Tuning a nanobody against a TadG-like domain

The surface this nanobody covers is a helix and the edge of a neighboring sheet, where acidic side chains mix with hydrophobic ones. It belongs to a Flp pilus-assembly TadG-like N-terminal domain-containing protein from Candidatus Aquiluna sp. IMCC13023. Every structure and binding outcome here is a computed prediction, and none has been measured.

Target sequence: MLLLSAVSIATSLALERTRLQVVADLGSLTAADTLRGLISGIPCENAELIAVSNGSFLDSCRIVGSDASVELTKHSGFVELFAFSDAGSPTD

Starting nanobody: QVQLQESGGGLEQPGGSLRLSCATSGVGFKLGSAGWYRQAPGKQRELVATFDVLGRTDYADFVEGRFTISRDNAKNTVYLQMNGLRPEDTAVYYCHARIYFLLTDSIDKYWGQGTQVTVSS

Predicted starting complex, target first:
Amino acid sequence: MLLLSAVSIATSLALERTRLQVVADLGSLTAADTLRGLISGIPCENAELIAVSNGSFLDSCRIVGSDASVELTKHSGFVELFAFSDAGSPTD
Amino acid sequence: QVQLQESGGGLEQPGGSLRLSCATSGVGFKLGSAGWYRQAPGKQRELVATFDVLGRTDYADFVEGRFTISRDNAKNTVYLQMNGLRPEDTAVYYCHARIYFLLTDSIDKYWGQGTQVTVSS
């Protein structure tokens, strides 16, 4: 009983962390695509909408050259999850 | 440069009210998601209330409907209306905000200096 509950909790947290990482990757890619003009809008504003729309917060967003970097956080009970992602445009 | 300036703390009686303000100074930015934390002596800092850029709010369970977070986008100011104050609400209250810098197209998270709220027993 307790062992099965602990495994279920650990599985749920791992899934939430994976989902947060996917959101972070989408955020950085969206910012990079916006920078390239493939998506309309402003790179870090688009990344913020991605983060918030998926139940997280965008704590940091940076545009350096052709690269976009984001840091996201999400509160899950008393645990705080975070993810980082960095995406760049092709160099050619 | 961006600074978060908290105000509105002070001494109150049980059952009283206070309105905390967190003003941002500077130009060329927008207020993003923000919130309030508190820390009593010898205790961990804990989340009190948040809002996001979609207008959604969230509150810690201990708030029990007594506090309300709000914002004034024209003034870049976040508020915490605190009603029904209790001695256990005594703490330093910190605002935090994510600031969007328009010129550099960047976002960062900032903390205020804190404002003391004391509720006498």
């Amino acid at each position: 009983m307790l062992l099965l509950s602990a495994v279920s909790i650990a599985t749920s947290l791992a899934l939430e962390r994976t989902r947060l990482q996917v959101v972070a990757d989408l955020g950085s890619l969206t910012a990079a695509d916006t920078l390239r003009g493939l998506i309309s809008g402003i790179p870090c504003e688009n990344a913020e909408l991605i983060a918030v729309s998926n139940g997280s917060f965008l704590d940091s967003c940076r545009i350096v050259g052709s690269d976009a970097s984001v840091e996201l956080t999400k509160h899950s009970g008393f645990v705080e999850l975070f993810a980082f992602s960095d995406a760049g445009s092709p160099t050619d | 440069q961006v600074q978060l300036q908290e105000s509105g703390g002070g001494l109150e009686q049980p059952g009283g009210s206070l309105r905390l303000s967190c003003a941002t100074s500077g130009v060329g930015f927008k207020l993003g998601s923000a919130g309030w934390y508190r820390q009593a002596p010898g205790k961990q800092r804990e989340l009190v209330a948040t809002f996001d850029v979609l207008g959604r709010t969230d509150y810690a369970d201990f708030v029990e409907g007594r506090f309300t977070i709000s914002r004034d986008n024209a003034k870049n100011t976040v508020y915490l209306q605190m009603n029904g104050l209790r001695p256990e609400d005594t703490a330093v209250y910190y605002c935090h905000a994510r600031i969007y810098f328009l010129l550099t197209d960047s976002i960062d998270k900032y903390w205020g200096q804190g404002t003391q709220v004391t509720v006498s027993s």

Residues are numbered sequentially along each chain, without an antibody numbering scheme. All changes are in the nanobody, and each design is built on and compared with the running best, initially the starting sequence.

1. A34→S, in CDR1, ranks higher and becomes the running best. Neither alanine nor serine holds a lasting contact with the target. Elsewhere, the binder's framework engages target H75, with Y37 forming a hydrogen bond and L47 resting against it. The benefit therefore seems indirect, perhaps a small shift in how the nanobody sits.

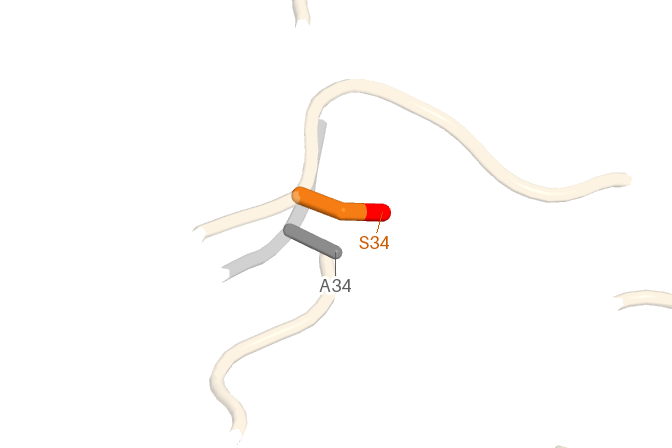
A34→S, with the old side chain in gray and the new in orange; target residues, blue in these close-ups, are too distant to appear. Each close-up shows one of several predicted models, with close polar atoms joined by dashes; some don't hold up in repeat predictions, and the text doesn't count them.

2. S33→A, also in CDR1, is expected to reduce affinity sharply. Serine lies against target F57, whereas the alanine design cannot be placed on the target with confidence. Only a hydroxyl is removed, which suggests that this group matters, although it shows no hydrogen bond to the target.

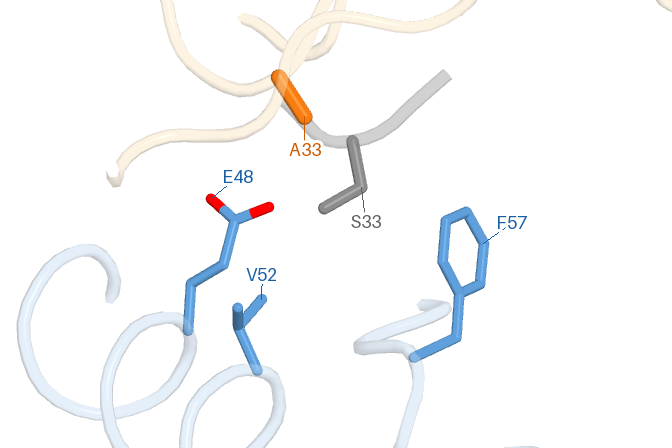
S33→A with target E48, V52 and F57.

3. D108→T, in CDR3, leaves the ranking about level and is not kept. In this model the aspartate only grazes target D59 and S60, and threonine grazes D59 and R62. With such light contact, there may be little to gain or lose.

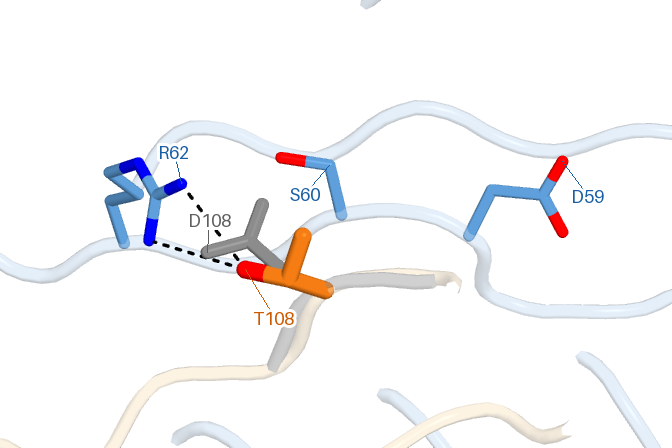
D108→T with target D59, S60 and R62.

4. Y100→R, in CDR3, is expected to enhance affinity greatly and is carried forward. Tyrosine leans on target C44 and E45, while arginine lies along E45 and forms a salt bridge with it. Binder K30 gives up its own bridge to E45, and binder D105 loses touch with target P43. Arginine's long, positively charged side chain appears to serve this glutamate well enough to outweigh those losses.

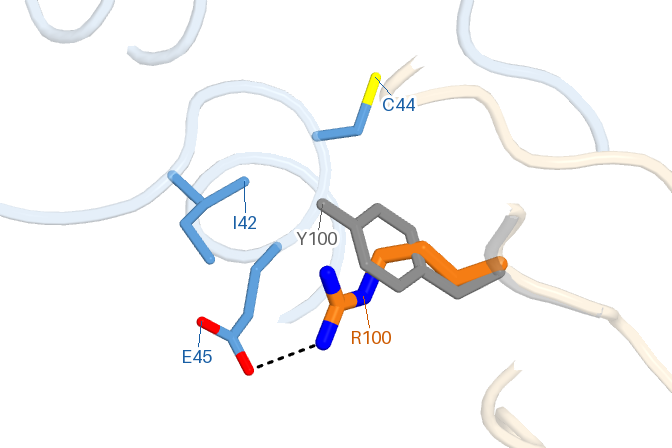
Y100→R with target I42, C44 and E45.

5. I99→V, in CDR3, makes no real difference to predicted affinity, so isoleucine stays. Neither residue engages the target consistently, and trimming one carbon here seems to go unnoticed at the interface.

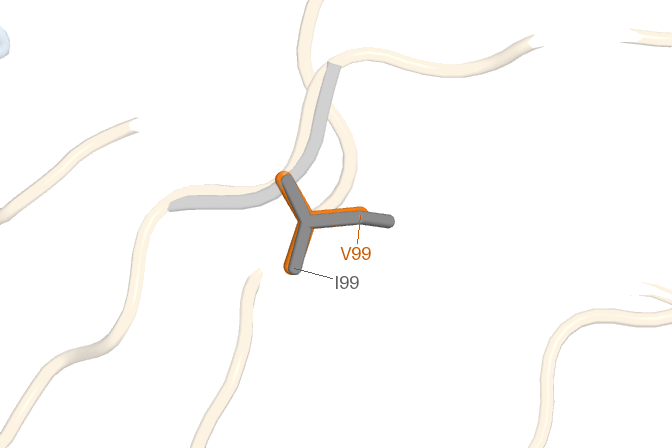
I99→V, with no target residue near enough to be drawn.

6. D105→N, in CDR3, ranks lower and is dropped. Aspartate sits against target C44, but asparagine contacts I42 instead. The two side chains are nearly the same size, so the negative charge or hydrogen-bonding pattern of aspartate may be what holds this part of the loop beside C44.

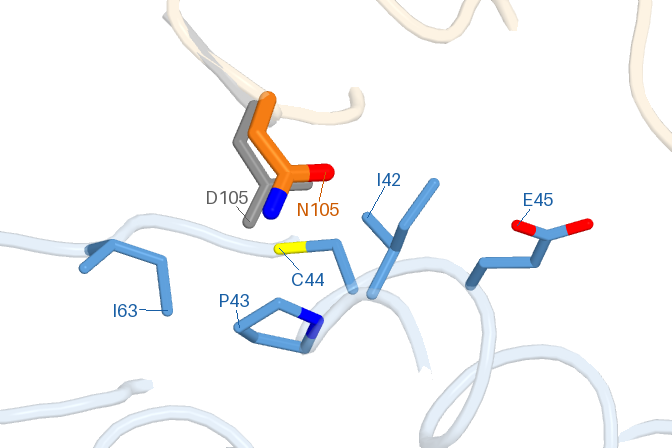
D105→N with target I42, P43, C44, E45 and I63.

7. With S33→V, in CDR1, the design ranks far lower. Valine touches target F57 just as serine does, so the contacts do not explain the drop. Like alanine, it lacks the hydroxyl, and its branched shape may also be awkward here.

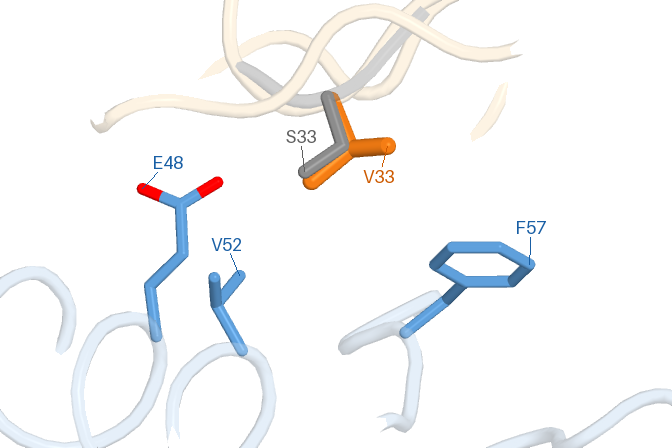
S33→V with target E48, V52 and F57.

8. I107→W, in CDR3, is expected to reduce affinity severely. Isoleucine nestles among target C44, E48, L58 and C61, while its backbone hydrogen-bonds to R62 and to the backbone of C61. The tryptophan design yields no reliable binding arrangement. Its large ring system probably overfills the site and disrupts that backbone pairing.

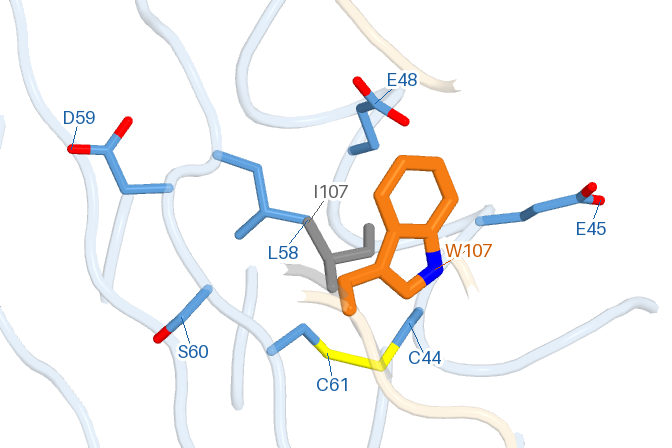
I107→W with target C44, E48, L58 and C61 among the surrounding residues.

9. S33→P, in CDR1, ranks much lower. Proline keeps serine's contact with target F57, but CDR2 loosens: binder T50 leaves F57, D52 leaves target V52, and R56 loses its hydrogen bond to the V52 backbone. Proline's rigid ring may disturb the neighboring loop. It also shares the missing hydroxyl with alanine and valine, so serine remains.

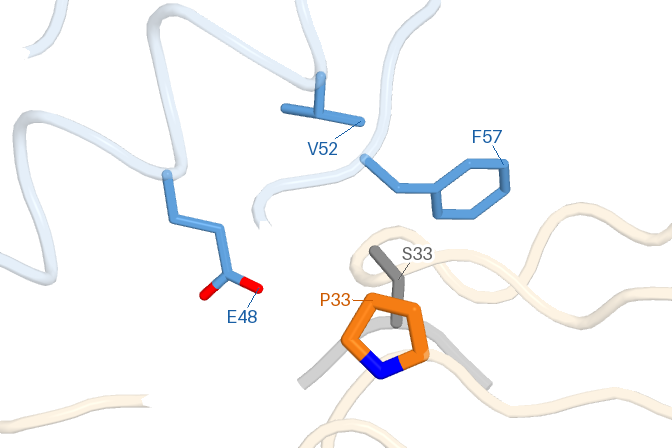
S33→P with target E48, V52 and F57.

10. For K109→Y, in CDR3, predicted affinity is essentially unchanged, and lysine is retained. Lysine lies against target D59, forms a salt bridge with it and pairs with it backbone to backbone. Tyrosine keeps only the close contact, while binder I107 gains a contact with target S60. That gain may offset the losses, or the lost bonds may contribute little.

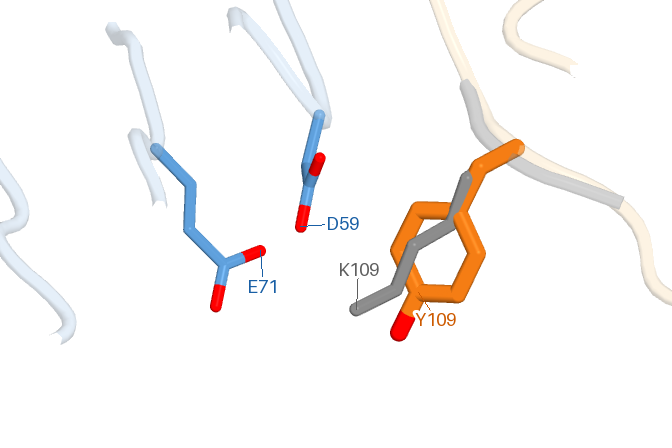
K109→Y with target D59 and E71.

11. R56→T, in CDR2, ranks about the same and is not adopted. Arginine donates a hydrogen bond to the backbone of target V52, whereas the shorter threonine makes no persistent contact. The bond seems dispensable, perhaps because water can take its place.

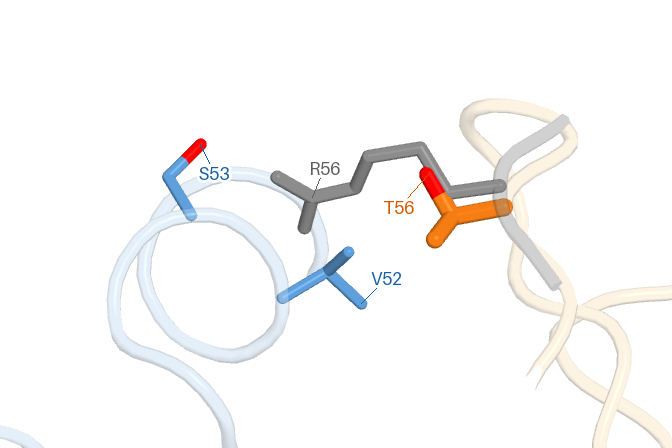
R56→T with target V52 and S53.

12. K109→L, in CDR3, is expected to leave affinity about where it is, and is set aside. Leucine preserves lysine's backbone hydrogen bond and close contact with target D59, but cannot form the salt bridge. As with tyrosine, removing the charge carries no apparent cost.

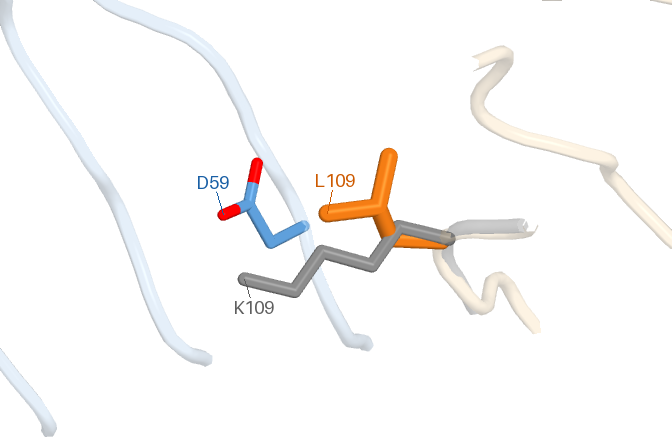
K109→L with target D59.

13. K109→G, at the same CDR3 position, ranks roughly level with the running best, which stands. Of lysine's interactions with target D59, only the backbone hydrogen bond survives. Since the whole side chain can go, whatever lysine contributes may be canceled by the cost of accommodating it.

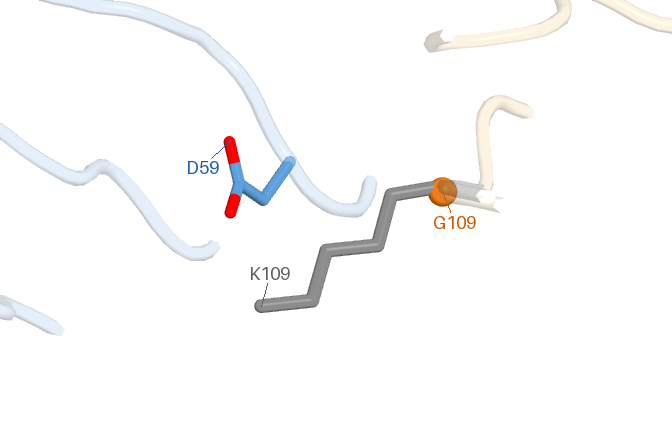
K109→G with target D59.

14. R100→M, in CDR3, is expected to reduce affinity, so arginine stays. Methionine touches target I42 and E45 but cannot replace arginine's salt bridge to E45. The bridge from binder K30 to E45 returns, as does the contact between binder D105 and target P43, yet they do not make up the difference. Both methionine and tyrosine trail arginine, which points to the value of positive charge at this position.

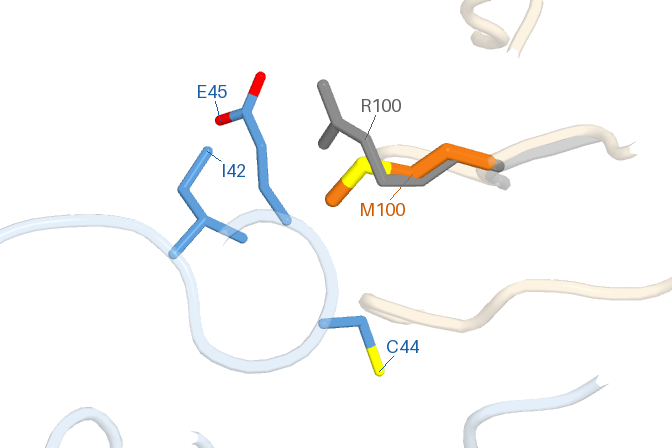
R100→M with target I42, C44 and E45.

15. L54→Y, in CDR2, ranks lower and is discarded. Leucine rests on target V52, and tyrosine reaches both V52 and L49. Broader contact is no advantage here, and the contacts alone do not say why. A compact aliphatic group may fit this hydrophobic stretch of helix better than a rigid ring with a polar tip.

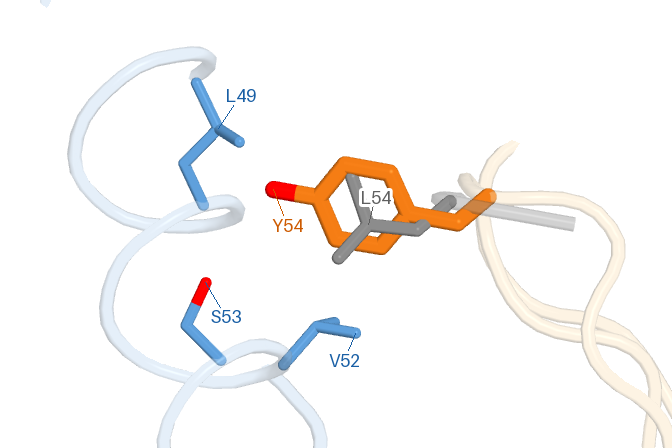
L54→Y with target L49, V52 and S53.

16. K109→A, in CDR3, is expected to enhance affinity and joins the running best. Alanine loses the salt bridge to target D59 but retains the backbone hydrogen bond and close contact, and binder R98 now also touches target L58. A methyl group may be the best compromise, keeping the contact that glycine lacks while leaving more room than lysine, leucine or tyrosine.

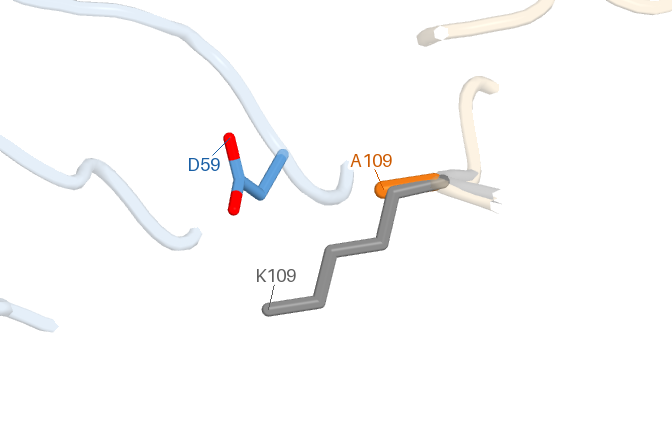
K109→A with target D59.

17. D108→E, in CDR3, has little effect on the ranking and is not kept. In the running best, aspartate now forms a salt bridge with target R62. The longer glutamate merely brushes D59, S60 and R62, and binder I107 loses its backbone hydrogen bond to R62. Together with the threonine result, this suggests that the interface depends little on this side chain.

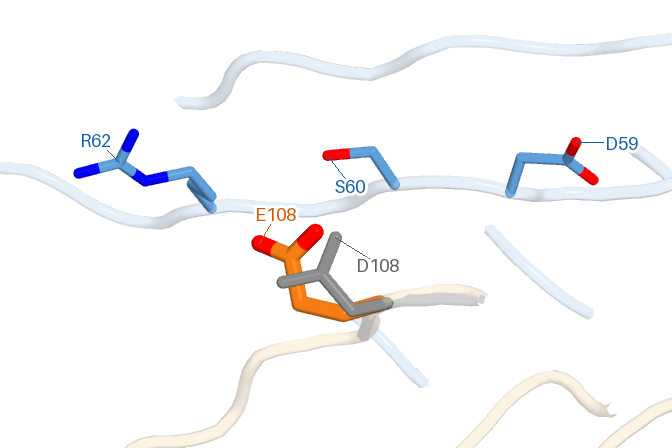
D108→E with target D59, S60 and R62.

The best design overall is design 16, which combines A34→S, Y100→R and K109→A. It ranks far higher than the starting nanobody, and its interface is predicted with confidence.

Final nanobody: QVQLQESGGGLEQPGGSLRLSCATSGVGFKLGSSGWYRQAPGKQRELVATFDVLGRTDYADFVEGRFTISRDNAKNTVYLQMNGLRPEDTAVYYCHARIRFLLTDSIDAYWGQGTQVTVSS

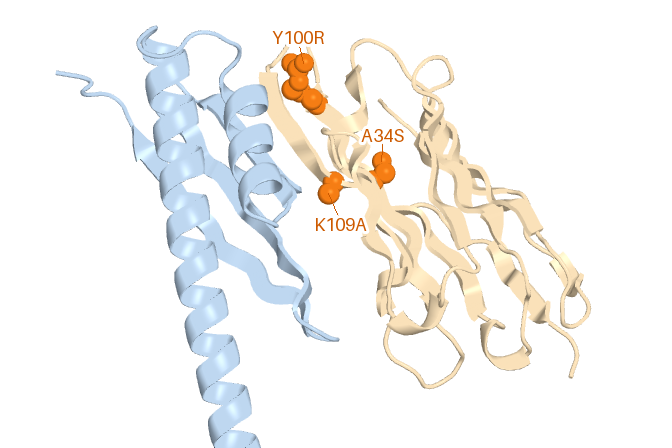
The final complex, with the target in pale blue, the binder in pale orange and the side chains that differ from the start as orange spheres.

So what does this target want from a binder? The predictions favor a CDR3 that pairs its backbone with the target's sheet edge at D59 and C61. On the binder, that goes with a compact isoleucine at 107 among target C44, E48, L58 and C61, and an alanine at 109 beside D59. They also favor arginine at 100 to meet target E45, and aspartate at 105 next to target C44.

Outside CDR3, the favored residues are serine at binder position 33 against target F57 and leucine at 54 against target V52. Serine at 34 appears to help indirectly, with framework Y37 and L47 meeting target H75. Binder R98 also bridges to target D59, though its contribution is untested. Positions 56, 99 and 108 tolerate the substitutions tried.

The predictions argue against replacing binder S33, putting bulky aromatics at 54 or 107, and removing the charge at 100 or 105. Charge pairing has to be judged site by site: the salt bridge from position 100 to target E45 seems valuable, while the one from 109 to target D59 can go.